User: The target is a bacterial PqqD family chaperone from lasso peptide biosynthesis, and the binder is a nanobody.

Target: MDGEKVMLNIEKGKYYNLGELGGSIWDLMIEPITFDQLVNKLLTQYDVDKEVCVVQVTDFLTQLNDEGLMKIVDNRNS

Starting nanobody: DVQLQASGGGSVQAGGSLRLSCVASQNISDLGTMGWYRQVPGSQRERVALIYDDVTNYAGSVEGRFTISRDNAKNSIYLQMNNLKPEDSAVYYCRAETFRSYWGQGTQVTVSS

Backbone model:
Amino acid sequence: MDGEKVMLNIEKGKYYNLGELGGSIWDLMIEPITFDQLVNKLLTQYDVDKEVCVVQVTDFLTQLNDEGLMKIVDNRNS
Amino acid sequence: DVQLQASGGGSVQAGGSLRLSCVASQNISDLGTMGWYRQVPGSQRERVALIYDDVTNYAGSVEGRFTISRDNAKNSIYLQMNNLKPEDSAVYYCRAETFRSYWGQGTQVTVSS
């Protein structure tokens, strides 16, 4: 079961540089994606520890959420 | 929505221990990251511990003293706080974080010197 899917709300478009992975997280979130999918893709694409990846993704998503830069896509439609 | 209920706070002397509990209204294996935050009046909440799958992370100020754990069968996370210091005094909140943030009610921890 995939979790909720979320994508960037580009119309509010601010860019944040949150460490090494921030740009990659942003690019992966242009299309709908789940939290688990995002983490797994980053671990596949980068030589990064899972702990570092989880922390950076969590912090980046918290900042996006606080700024209203995400929208939730109904995962029944994916 | 996910409801979170934190408990286990109280007063202890420096060097003491407390264990905080947070019970979720939904299966926590379906939630992403969960964690513990703390806040003193006039400051922003700070994350002290985070757990996701088999991963944990701690703020430097609590590393080696605090342990976060998870019990999926009880829909709960815990924070074991050892060797408490007066600067650990704060309201502690549990959080479930995927793409939405869910916060529990705070539980007060007071550490006297």
């Amino acid at each position: 079961m995939d979790g909720e899917k979320v994508m960037l709300n580009i119309e509010k478009g601010k860019y944040y540089n949150l460490g090494e992975l921030g740009g990659s997280i942003w690019d992966l979130m242009i299309e709908p994606i789940t939290f688990d999918q995002l983490v797994n893709k980053l671990l596949t694409q980068y030589d990064v520890d899972k702990e570092v990846c989880v922390v950076q993704v969590t912090d980046f998503l918290t900042q996006l959420n606080d700024e209203g830069l995400m929208k939730i896509v109904d995962n029944r439609n994916s | 929505d996910v409801q979170l209920q934190a408990s286990g706070g109280g007063s202890v002397q420096a060097g003491g221990s407390l264990r905080l509990s947070c019970v979720a209204s939904q299966n926590i294996s379906d939630l992403g990251t969960m964690g513990w935050y703390r806040q003193v009046p006039g400051s922003q909440r700070e994350r002290v511990a985070l757990i996701y799958d088999d991963v944990t992370n701690y703020a430097g100020s609590v590393e080696g003293r605090f342990t976060i754990s998870r019990d999926n069968a009880k829909n709960s996370i815990y924070l074991q706080m050892n060797n408490l210091k007066p600067e650990d005094s704060a309201v502690y909140y549990c959080r479930a974080e995927t793409f939405r943030s869910y916060w529990g009610q705070g539980t007060q921890v007071t550490v006297s010197s």

Where is the site?

Reply: It is a mostly helical surface, with nonpolar target residues such as F35, V54 and L61 among the charged D36, K50, E51 and D59. The nanobody meets it mainly through CDR2 and CDR3. Numbering runs sequentially along each chain, without an antibody scheme. All structures and outcomes here come from computational prediction, so real binding may differ.

User: Each trial changes the parent, the best nanobody so far. Will the target be bound less tightly after Y52F+E97Y?

Reply: Yes, less tightly, the model predicts. The parent's Y52, in CDR2, lies against target F35, K50 and V54 and hydrogen bonds to D36, while E97, in CDR3, only grazes target T58, L61 and T62. Phenylalanine lacks the hydroxyl, which may cost that bond, and tyrosine adds bulk at 97. The variant has no reliable placement, so either change could be responsible.

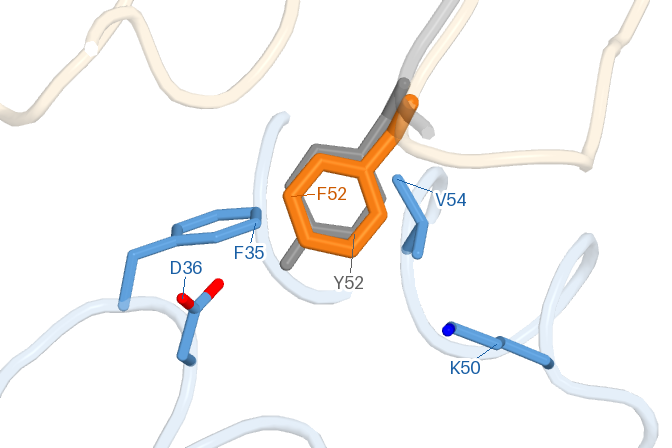
Y52F beside target F35, D36, K50 and V54, with the old side chain gray, the new one orange and target residues blue. Here and below, any dashes link polar atoms that lie close in one sampled model; the text follows the consensus of the predictions, so the two can differ.

User: Tell me whether D54V+F99W leaves the nanobody binding better or worse than the parent.

Reply: Worse, by prediction. Valine cannot keep the salt bridge from CDR2's D54 to target K50. In CDR3, F99 rests on target V6, T34, F35, L61 and M70, where tryptophan may be too large. Both explanations are inferences, since the model cannot dock this variant convincingly.

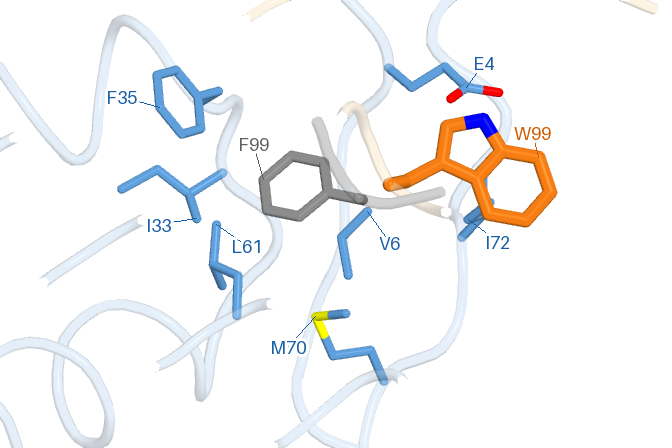
F99W laid onto the parent's pose, near target V6, F35, L61 and M70.

User: Is Y52N+E97Y expected to keep, gain or lose binding?

Reply: It is likely to lose binding, and its position on the target is uncertain. Asparagine can hydrogen bond, but lacks the ring that covers target F35 and V54. E97Y is present again, so the loss cannot be assigned to position 52 alone.

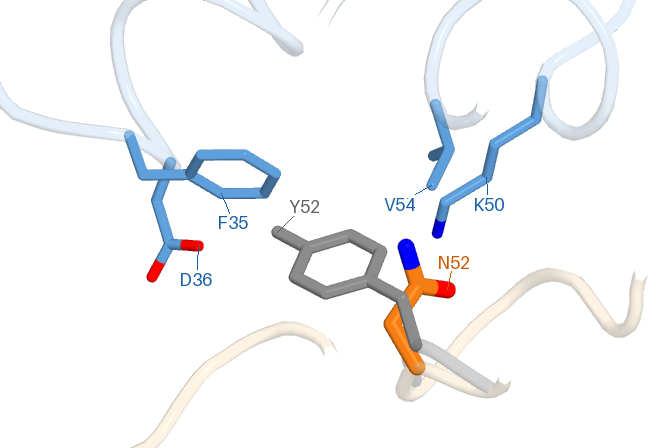
Y52N laid onto the parent's pose, near target F35, D36, K50 and V54.

User: Estimate whether L50M+Y52L improves, impairs or maintains binding.

Reply: It likely impairs binding. The parent's L50, in CDR2, sits against target T58, and methionine is longer and more flexible. Leucine at 52 stays hydrophobic but gives up both the flat ring and the hydroxyl that can bond to target D36. No dependable complex emerges to show which matters.

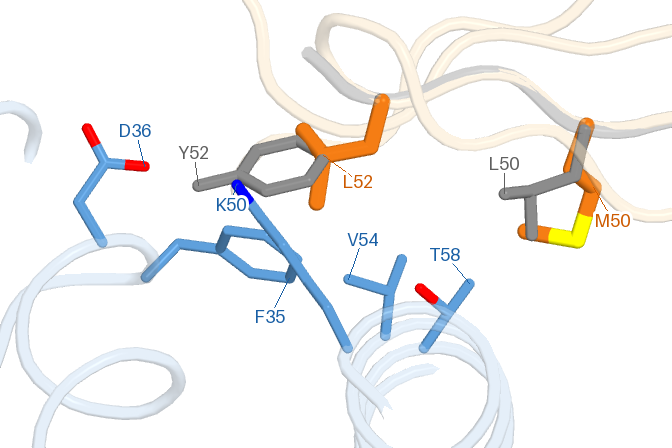
L50M+Y52L laid onto the parent's pose, near target F35, D36, V54 and T58.

User: I'm tempted to drop Y52D+S101N from the panel. Would that mean missing a better binder?

Reply: No, drop it; predicted binding declines, with no trustworthy pose. Aspartate at 52 removes the ring and puts a negative charge near target D36. The parent's S101, in CDR3, only brushes target N65. Every Y52 replacement so far fares worse, which suggests tyrosine suits this spot, although each comes with a second change.

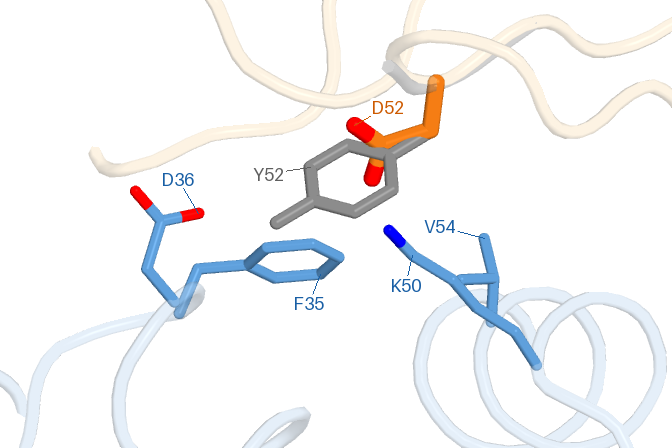
Y52D laid onto the parent's pose, near target F35, D36, K50 and V54.

User: Will the target be bound less tightly after L50N+V55P?

Reply: Yes, weaker binding is predicted. Asparagine makes the side chain against target T58 polar. The nanobody's V55 lies along target K50 and E51, and proline there could distort CDR2 by restricting its backbone. The model finds no settled arrangement to check either idea against.

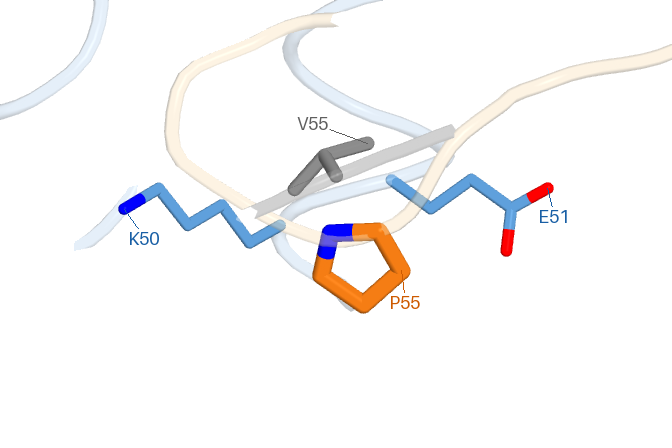
V55P laid onto the parent's pose, near target K50 and E51.

User: Does D53Y+V55H leave binding better or worse than the parent's?

Reply: Worse, according to the model, which cannot place it with confidence. Like D54, the nanobody's D53 forms a salt bridge with target K50, and tyrosine removes that charge. Histidine at 55 is also bulkier and more polar than the valine lying against target K50 and E51.

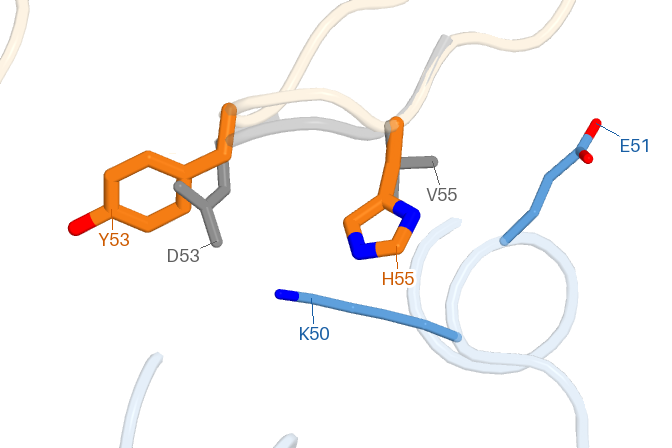
D53Y+V55H laid onto the parent's pose, near target K50 and E51.

User: Should I expect D54T+F99H to keep, gain or lose binding?

Reply: Expect it to lose binding. Threonine gives up the salt bridge to target K50, and histidine brings a polar ring to the largely greasy patch that F99 occupies. The pose is again unreliable. Both trials that remove D54 also alter F99, so their effects remain entangled.

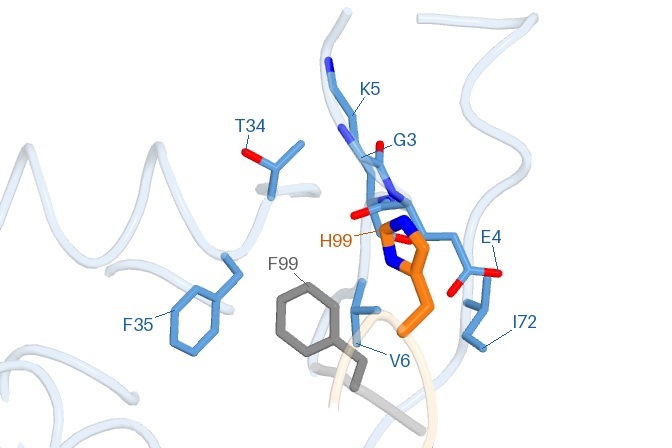
F99H laid onto the parent's pose, near target V6, T34 and F35.

User: Estimate whether E97F+F99I improves, impairs or maintains binding.

Reply: It likely maintains binding, and the parent stays. F97 settles against target F35, T58 and L61, where glutamate made little contact. I99 keeps target V6 and reaches E4 and I72, but leaves T34, F35, L61 and M70. A gain at 97 may offset a loss at 99.

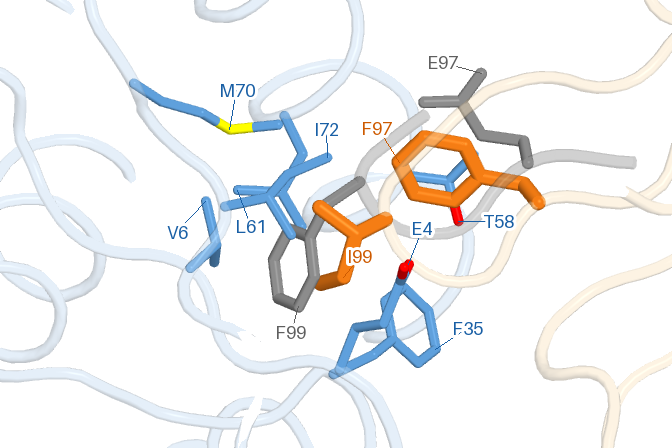
E97F+F99I near target V6, F35, T58, L61 and I72.

User: I'm tempted to drop R95H+F99P. Would I miss a better binder?

Reply: Yes, keep it; it is predicted to bind better and becomes the parent. P99 retains target V6, T34, F35 and L61, trades M70 for M29, and adds a backbone hydrogen bond to N65. In CDR3, H95 only skims target T58 and T62, much as arginine skimmed T62. The nanobody's T33 now presses on target F35, and its E97 on F35 and L61. Proline may hold CDR3 in a shape that fits more closely, though neither change is tested alone.

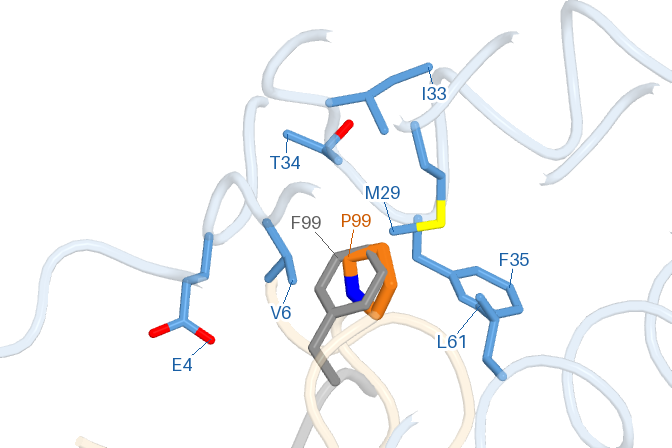
F99P near target V6, M29, T34, F35 and L61.

User: Will the target be bound less tightly after G32I+S101L?

Reply: Yes, far less tightly in the prediction, with no credible pose. In this parent, S101 sits against target N65 and hydrogen bonds to it through both backbone and side chain; leucine cannot supply the side-chain bond. G32, in CDR1, lies at the edge of target F35, where isoleucine may crowd the loop.

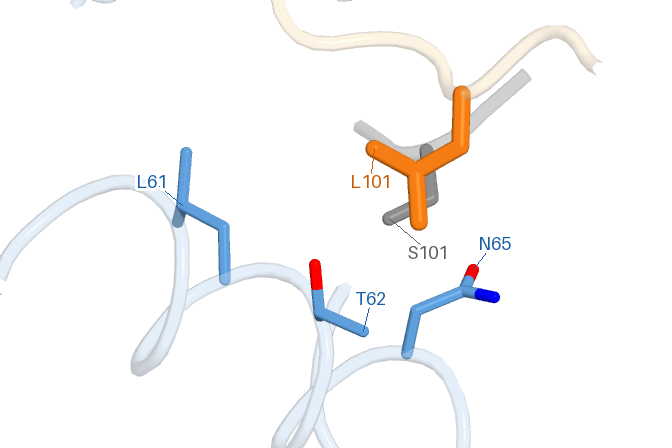
S101L near target L61, T62 and N65.

User: Tell me whether R100Y binds better or worse than the parent.

Reply: Better, the model predicts, and it is carried forward. R100, in CDR3, pairs with target E4 in the starting design, but in this parent it only leans on I72. Tyrosine keeps I72 and adds V6 and M70. This lone change earns the credit, probably because a ring covers those nonpolar side chains better than a flexible, charged arginine.

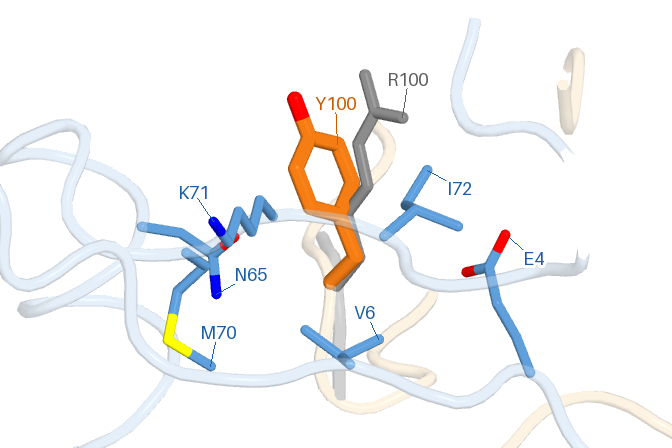
R100Y near target E4, V6, M70 and I72.

User: Is L50T+Y100W expected to keep, gain or lose binding?

Reply: A large loss is expected, and the docking becomes uncertain. The parent's L50 now contacts target V55 as well as T58, and the shorter threonine may fall short of them. Tryptophan may also be too broad for Y100's place against target V6, M70 and I72. Every L50 replacement so far does worse, but always in a pair.

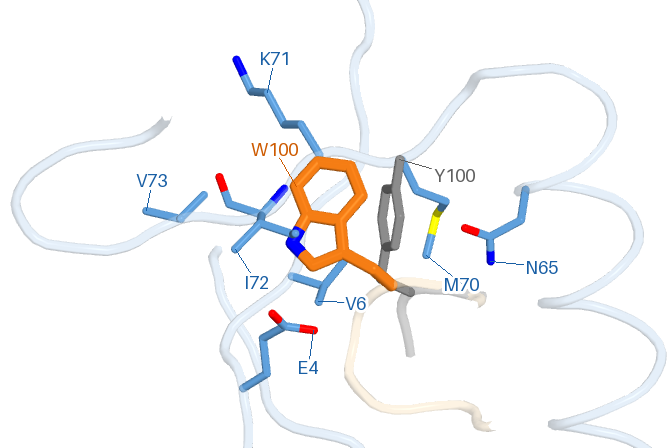
Y100W laid onto the parent's pose, near target V6, M70 and I72.

User: Estimate whether T33G+E97I improves, impairs or maintains binding.

Reply: It likely improves binding, making this the new parent. I97 keeps glutamate's contact with target F35 and L61 but loses its hydrogen bonds to T62 and N65. G33, in CDR1, retains only a light touch on target F35. Elsewhere, the nanobody's Y52 trades target K50 for V39, its V55 gains target V54, its H95 gains T62, and its P99 leaves T34 and F35. Removing a charge from a hydrophobic patch plausibly outweighs the lost bonds, though the room freed at 33 may also contribute.

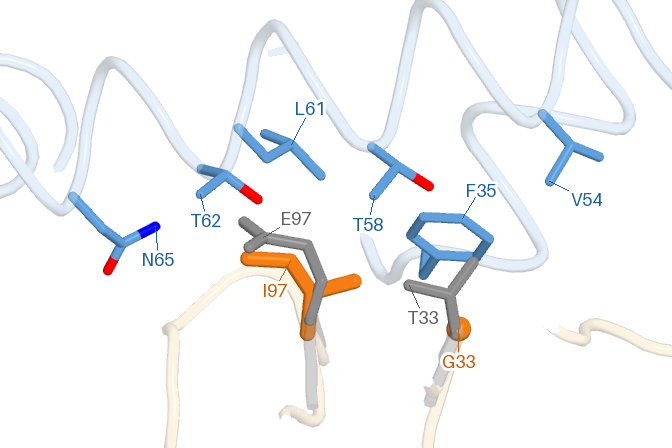
T33G+E97I near target F35, T58, L61, T62 and N65.

User: I'm tempted to drop D30S. Would that mean missing a better binder?

Reply: No, predicted binding is about the same, so the parent stays. Neither aspartate nor serine at this CDR1 position makes lasting contact with the target. The nanobody's P99 picks up target M70, without evident benefit.

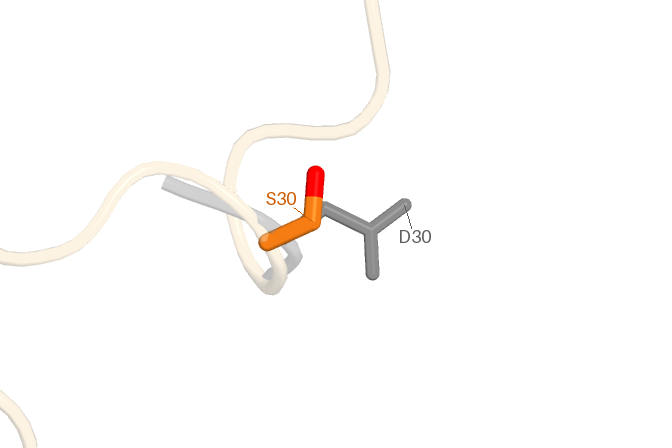
D30S, with no target residue close enough to be drawn.

User: Will the target be bound less tightly after G32A+N57H?

Reply: No, about equally tightly in the model, and the parent is kept. A32 grazes target F35 just as glycine does. In CDR2, H57 reproduces asparagine's hydrogen bond to target E51 and its contact with E51 and V55. The nanobody's P99 gains target M70, while its H95 loses T62.

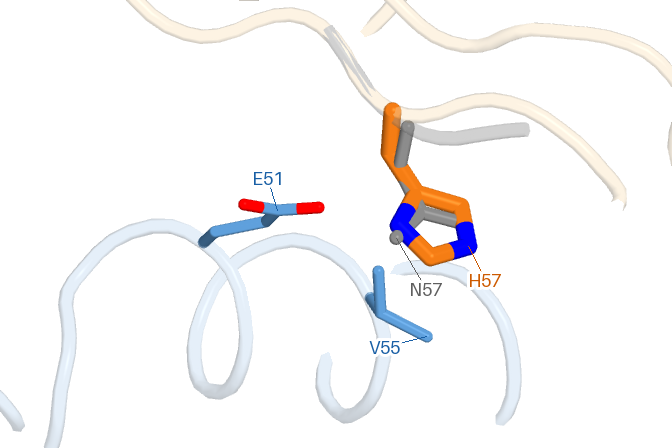
N57H near target E51 and V55.

User: Which design is best overall?

Reply: The one carrying T33G+R95H+E97I+F99P+R100Y, with a confidently modelled interface and far better predicted binding than the start.

Final nanobody: DVQLQASGGGSVQAGGSLRLSCVASQNISDLGGMGWYRQVPGSQRERVALIYDDVTNYAGSVEGRFTISRDNAKNSIYLQMNNLKPEDSAVYYCHAITPYSYWGQGTQVTVSS

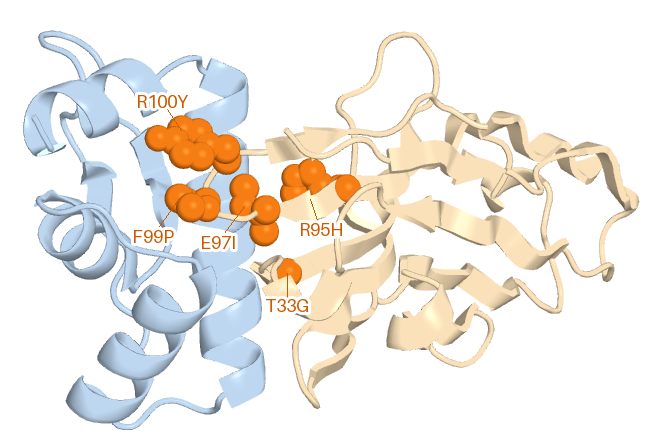
The final complex, with the target pale blue, the nanobody pale orange and side chains that differ from the start as orange spheres.

User: What does this target want from a binder?

Reply: The predictions favor keeping the charged and polar partners: the nanobody's framework R47 for target D59, D53 and D54 for K50, and a hydrogen bond donor at 57, asparagine or histidine, for E51. Tyrosine at 52 covers target F35, V39 and V54 while bonding to D36, with the nonpolar L50 and V55 filling in nearby.

In CDR3, they favor hydrophobic isoleucine at 97 against target F35 and L61, compact proline at 99 against M29 and L61, and tyrosine at 100, which in the final model rests on M70 and hydrogen bonds to D74. The backbone also takes part, bonding from T98 to target F35 and from P99 and S101 to N65. H95 lies against target T62, and position 30 tolerates serine.

The predictions argue against replacing L50, Y52 or V55, neutralizing D53 or D54, putting tryptophan at 99 or 100, and adding bulky aliphatic side chains at 32 or 101. These cautions all rest on paired changes, so each is tentative for any single position.